Q: What surface does the binder cover on this target, a helix-turn-helix domain-containing protein from Terrisporobacter?

Target sequence: MKNNLKALRSKFDFTQQDIADYIGISKTTYQYKEAGEKQFKVNEAKKISELFNMTIDDIFFGEQVIFK

Starting nanobody: QVQLQESGGGLVQAGGSLRLSCKASGILVSRLLMTWYRQAPGKERELVALIVVGGDTWTVDSVKGRFTISRDNVQNTVYLEMNNLKPEDTAVYYCNAIDTSLGLDYWGQGTQVTVSS

Modelled complex:
Amino acid sequence: MKNNLKALRSKFDFTQQDIADYIGISKTTYQYKEAGEKQFKVNEAKKISELFNMTIDDIFFGEQVIFK
Amino acid sequence: QVQLQESGGGLVQAGGSLRLSCKASGILVSRLLMTWYRQAPGKERELVALIVVGGDTWTVDSVKGRFTISRDNVQNTVYLEMNNLKPEDTAVYYCNAIDTSLGLDYWGQGTQVTVSS
């Protein structure tokens, strides 16, 4: 399942390592989860929601976010 | 007009302390994701610390226990308290603010921190 996390991260110039460090997982594990090949744990999704001040639905289950 | 102005940098001996300030105008620090980054010469910029809108804080492992981010909503200022400084902390430190609702981010001009051995 695709999500908006890559777009959000890239828009605000966070690296994959930055987000991985923030939620406490390896960069490799983060890459699989961002690509939709593995699911984020509840606590990881909550931290990402807090980071971007957006709902889990908007980040992980919403329509594709397009920044202008 | 949005402006972020960092201050408080300088030259300090290893083991010393500094407090960096990021004074904001044109935005409220309480409503945005506020972040400190640093960049040493010849290296990529790295995330150091952040404070989310809800007030929770985070620091990268290399500075955990030594650096503390905080904000003062009345002064509209974000701080980075840096203790037990090491030569590898030498860098230009940048304040960043992110407005996810508008898709905008703002950067300060940076303040130099130099830690001598």

A: It covers a largely helical patch where the target's Phe12, Phe14, Tyr22, Leu51 and Phe52 offer nonpolar surface, bordered by the acidic Asp13, Asp18, Asp21 and Glu50. Numbering runs sequentially along each chain, without an antibody scheme. None of these binders has been made or assayed, so every structure and binding effect is a prediction.

Q: What happens when the binder's Gly103, in CDR3, changes to Glu?

A: The design underperforms the starting sequence in silico. The glycine backbone hydrogen-bonds to the target's Lys11, whereas Glu lies against Ile66 and Phe67, perhaps poor company for a charge. Binder Tyr37 gains a hydrogen bond to the Phe12 backbone and binder Leu50 reaches Phe14, without making up the difference. The start remains the template, the best design so far and the base for each change.

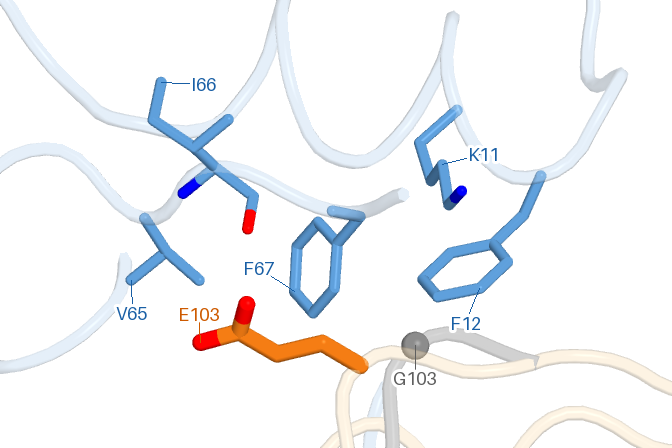
Gly103 to Glu near target Lys11, Ile66 and Phe67, with the old residue gray, the new one orange and the target blue. These views use one predicted model apiece and draw its polar contacts as dashes; some don't hold up in repeat predictions, and the text doesn't count them.

Q: And Thr100 to Ala, also in CDR3?

A: This design is more likely to bind, by the model, and becomes the template. Thr touches the target's Phe12 and Phe52 and hydrogen-bonds to the Phe52 backbone. Ala gives up that bond but keeps both rings and adds Met54, suggesting that a small nonpolar group fits better. Elsewhere, binder Tyr37 bonds to the Phe12 backbone, while Gly103 loses its bond to Lys11.

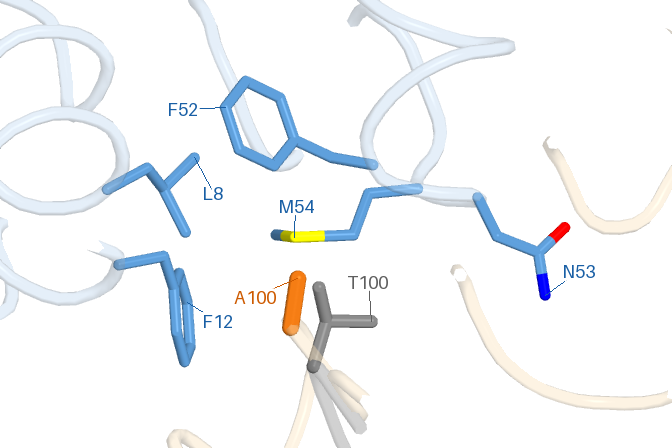
Thr100 to Ala beside target Phe12, Phe52 and Met54.

Q: What does Val53 to Gly do in CDR2?

A: It underperforms the template by a wide margin in silico. Val rests against the target's Asn53, while Gly makes no lasting contact. Glycine may also loosen the loop.

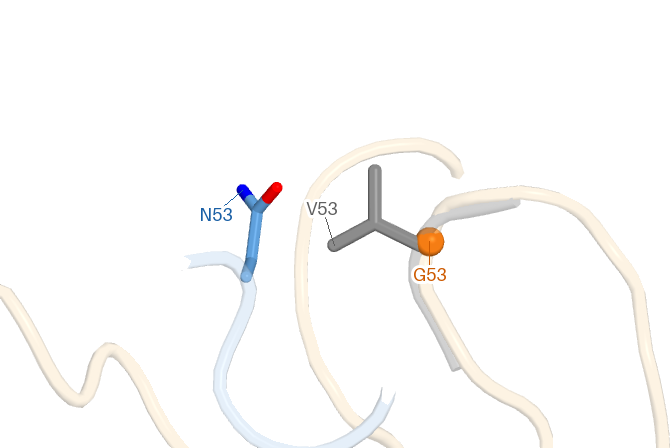
Val53 to Gly beside target Asn53.

Q: How about Arg31 to Asp in CDR1?

A: The design is about as likely to bind, by the model, so Arg stays. Either residue only grazes the target's Asn53, which probably explains why reversing the charge matters so little.

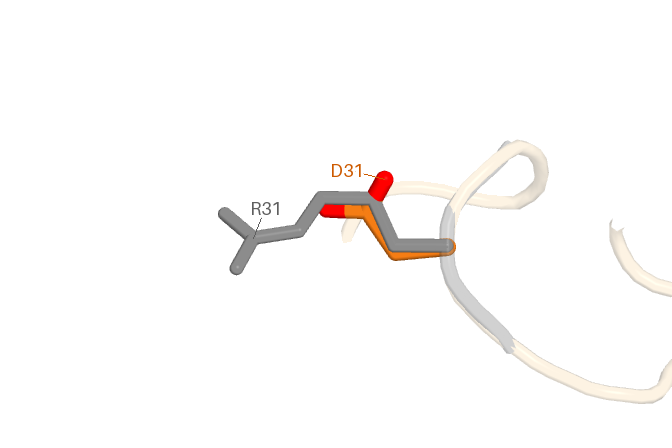
Arg31 to Asp, with no target residue near enough to draw.

Q: What about Ser101 to Ala in CDR3?

A: In silico it ties with the template, which keeps Ser. Ala turns a glancing contact with the target's Met54 into a firmer one, apparently too small a difference to count.

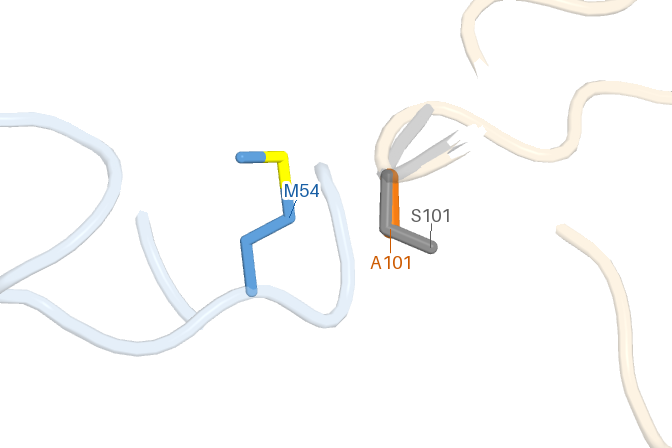
Ser101 to Ala next to target Met54.

Q: How does Trp58 to Tyr fare in CDR2?

A: It outperforms the template in silico and is carried forward. Trp lies against the target's Asp21 and Tyr22. Tyr keeps these neighbors and also touches and hydrogen-bonds to Asp18, so a ring with a polar tip may suit this acidic rim. Binder Val52 also shifts from Glu50 to Tyr22, and Tyr37 loses a bond to the Asp13 backbone, so the cause may be more than local.

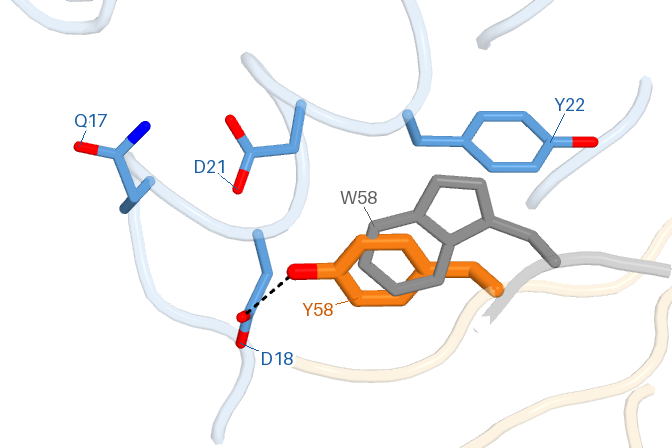
Trp58 to Tyr among target Asp18, Asp21 and Tyr22.

Q: The binder's Asp56, in CDR2, sits near the target's Glu50. What if it changes to Arg?

A: By the model, the design is far less likely to bind. Arg replaces that like-charge pairing with a salt bridge, but to Asp18, across the patch. Binder Tyr58 loses its bond and contact with Asp18, while Leu50 gains contact with Tyr22. The new charge seems to disturb the existing fit.

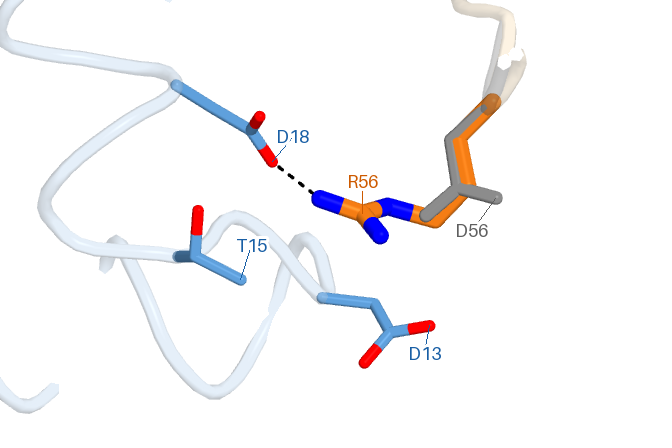
Asp56 to Arg near target Asp13, Thr15 and Asp18, with the old binder overlaid on the new pose.

Q: What follows from Ala100 to Pro?

A: The design underperforms heavily in silico. Pro still meets the target's Phe12 and Phe52 but loses Met54, and binder Ile98 comes away from Phe14. Proline's constrained backbone plausibly reshapes CDR3.

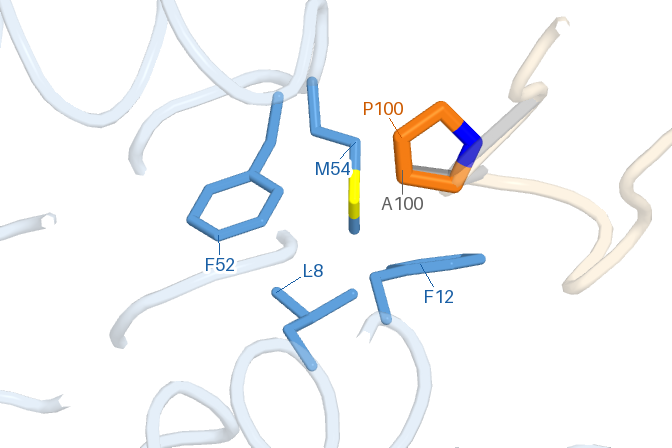
Ala100 to Pro beside target Phe12, Phe52 and Met54.

Q: And Val53 to Glu?

A: The model makes this design less likely to bind. Glu trades valine's snug contact with the target's Asn53 for a hydrogen bond, and binder Tyr58 gains one to Asp21. These bonds may not repay the cost of drawing a charged group away from water.

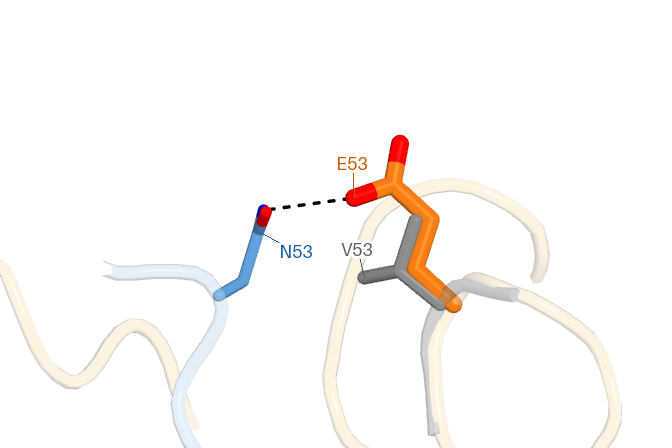
Val53 to Glu beside target Asn53.

Q: What does Leu50 to Trp do in CDR2?

A: It outperforms the template in silico and takes its place. Leu touches the target's Phe14 and Leu51, and the broad Trp ring keeps both while extending to Asp18 and Tyr22. It probably fills space that Leu leaves open. Binder Ser101 also settles against Met54, while Val52 loses Tyr22.

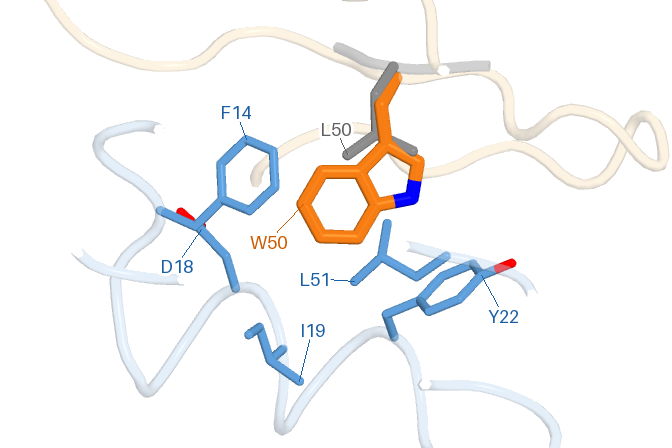
Leu50 to Trp among target Phe14, Asp18, Tyr22 and Leu51.

Q: With Trp50 in place, what about Tyr58 back to Trp?

A: The two designs are level in silico, and Tyr stays. Trp touches the target's Asp18 and Tyr22 but gives up the hydrogen bond and the Asp21 contact, and binder Thr35 leaves Phe14. The bond therefore looks dispensable here, and tyrosine's earlier advantage seems to depend on its neighbors.

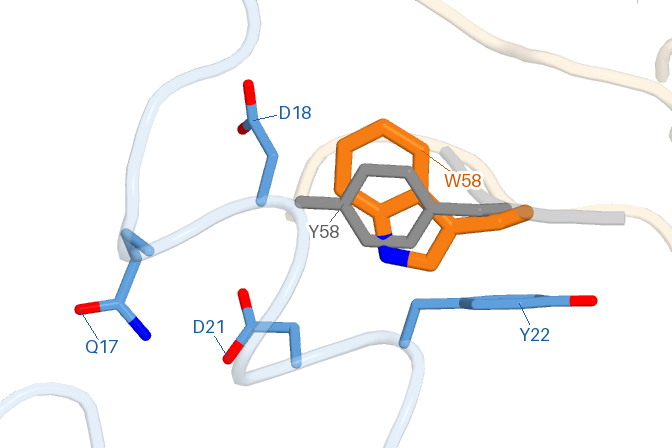
Tyr58 to Trp among target Asp18, Asp21 and Tyr22.

Q: How does Val53 to Phe compare?

A: It is less likely to bind than the template, by the model. Phe keeps the target's Asn53 and adds Glu50, and the backbone of binder Arg31 bonds to Asn53. The added contacts do not explain the decline, though a large ring may sit poorly on this polar edge.

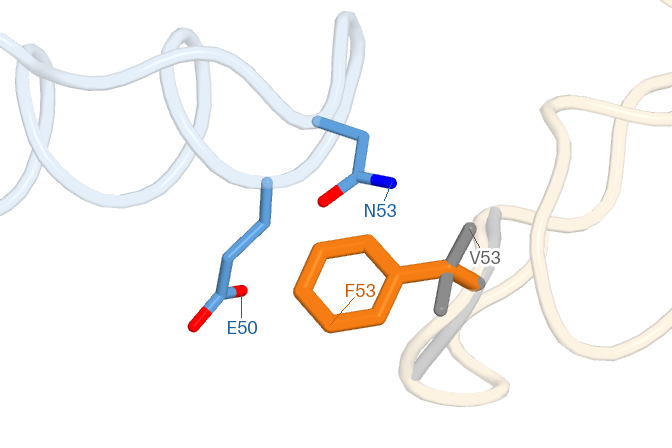
Val53 to Phe near target Glu50 and Asn53.

Q: And Tyr58 to Lys?

A: This design underperforms in silico. Lys keeps only the target's Tyr22, losing tyrosine's contacts with Asp18 and Asp21 and forming no salt bridge with either. A flexible chain apparently cannot stand in for the ring.

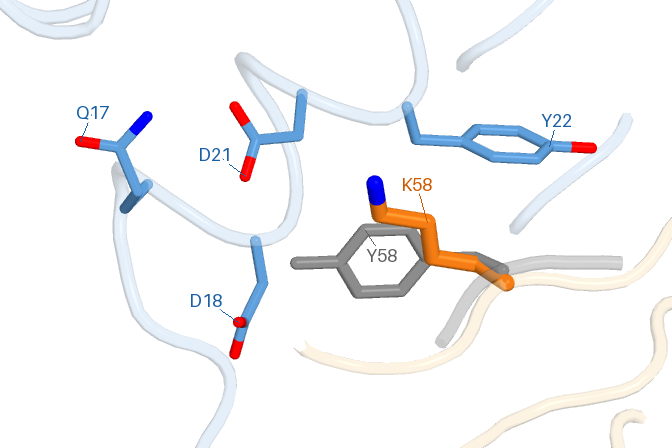
Tyr58 to Lys near target Asp18, Asp21 and Tyr22.

Q: What happens with Val52 to Ile in CDR2?

A: By the model, binding is about equally likely, so Val remains. Val touches the target's Leu51, and Ile also reaches Tyr22 and Glu50. There seems to be room for an extra carbon but no reward for it.

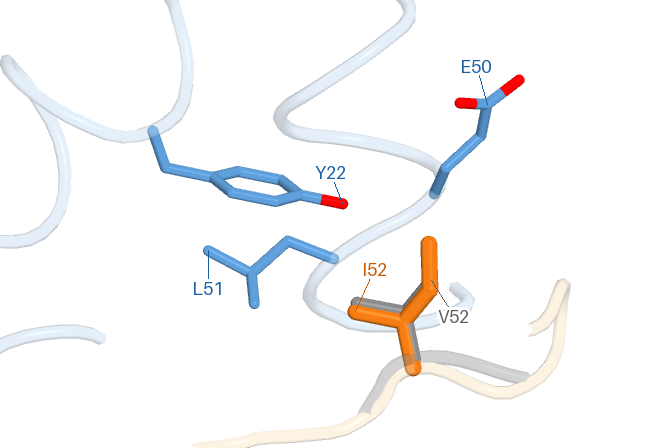
Val52 to Ile beside target Tyr22, Glu50 and Leu51.

Q: What about Asp56 to Ala?

A: It matches the template in silico and is not adopted. Both residues touch the target's Tyr22, and Ala removes the negative charge near Glu50. Any repulsion there is evidently mild, perhaps screened by water.

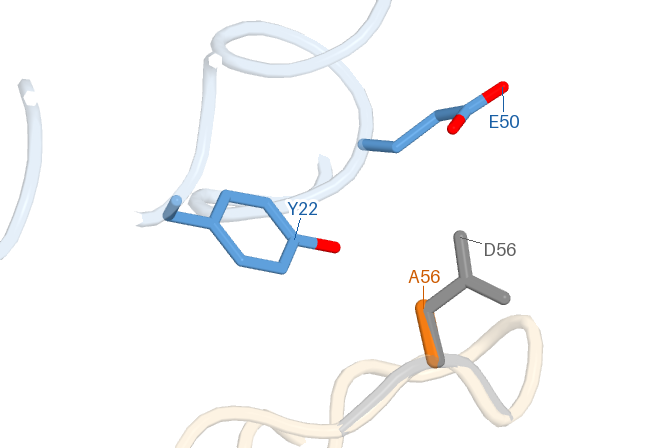
Asp56 to Ala near target Tyr22 and Glu50.

Q: How does Tyr58 to Ile turn out?

A: The design is much less likely to bind, by the model. Ile still meets the target's Asp21 and Tyr22 but loses both the bond and the contact with Asp18. Like Lys, it lacks a ring and misses Asp18, which both Tyr and Trp reach in this template.

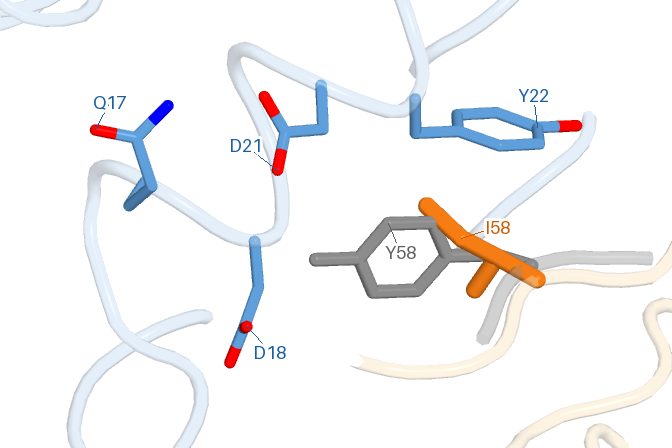
Tyr58 to Ile near target Asp18, Asp21 and Tyr22.

Q: And Val53 to Thr?

A: In silico, it underperforms. Thr has nearly valine's shape and touches the same target residue, Asn53, so the contacts offer no explanation. Replacing a methyl with a hydroxyl may simply be costly here.

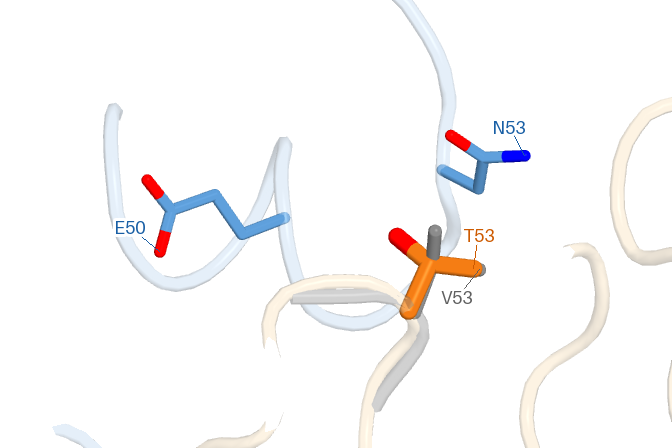
Val53 to Thr near target Glu50 and Asn53.

Q: What does Val52 to Tyr do?

A: It underperforms sharply in silico. Tyr keeps the target's Leu51 and both touches and hydrogen-bonds to Glu50. However, binder Ser101 loses Met54 and Asp56 is no longer near Glu50, hinting that the ring is too bulky and shifts the fit.

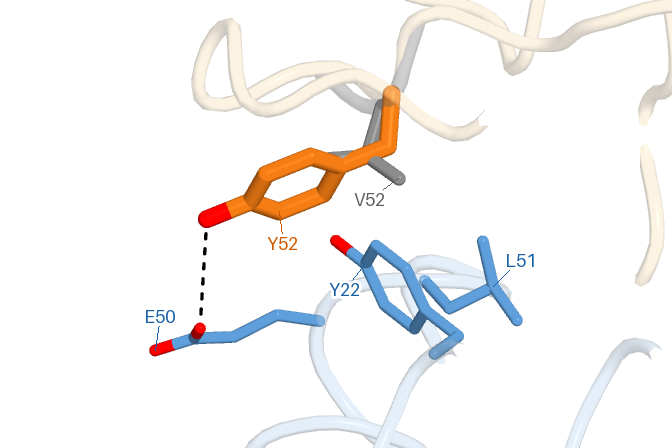
Val52 to Tyr beside target Tyr22, Glu50 and Leu51.

Q: What about Asp105 to Ser in CDR3?

A: The model finds it about as likely to bind, and Asp stays. Asp lies against the target's Phe12 while Ser only brushes it, so this contact appears to contribute little.

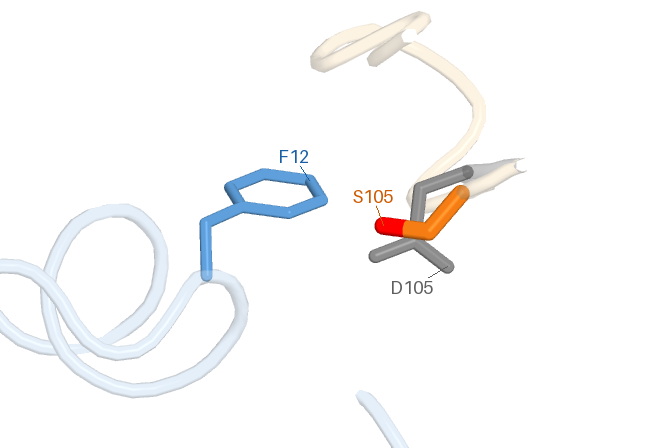
Asp105 to Ser beside target Phe12.

Q: Which design is best overall?

A: The one combining Thr100 to Ala, Trp58 to Tyr and Leu50 to Trp. It far outperforms the start in silico, and its interface is predicted with confidence.

Final sequence: QVQLQESGGGLVQAGGSLRLSCKASGILVSRLLMTWYRQAPGKERELVAWIVVGGDTYTVDSVKGRFTISRDNVQNTVYLEMNNLKPEDTAVYYCNAIDASLGLDYWGQGTQVTVSS

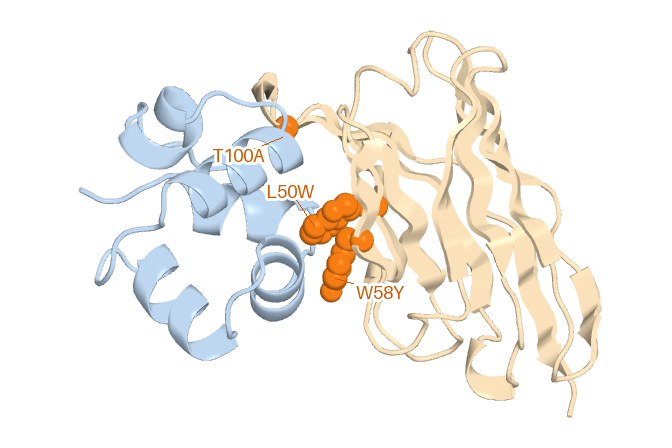
The whole final complex, with the target pale blue, the binder pale orange and the changed side chains as orange spheres.

Q: What does this target want from a binder?

A: The predictions favor nonpolar cover for its hydrophobic patch. On the binder, that means a broad Trp at 50, spanning the target's Phe14, Tyr22 and Leu51, and a small Ala at 100 against Phe12 and Phe52. Position 58 needs an aromatic ring reaching the target's Asp18 and Tyr22, with Tyr or Trp serving once Trp50 is present. Position 52 takes Val or Ile, and 53 prefers Val to every alternative tried. Binder Leu33, Leu47 and Ile98 also cover Phe14, and Arg45 forms a salt bridge with Asp13, though none of these is varied.

Binder positions 31, 101 and 105 tolerate the changes tried, and 56 accepts Ala. The predictions argue against Pro at 100, Glu at 103, Arg at 56, Tyr at 52, Lys or Ile at 58, and Gly, Glu, Phe or Thr at 53. A new hydrogen bond or salt bridge is not enough by itself, and side chains that fit the existing surface tend to do better.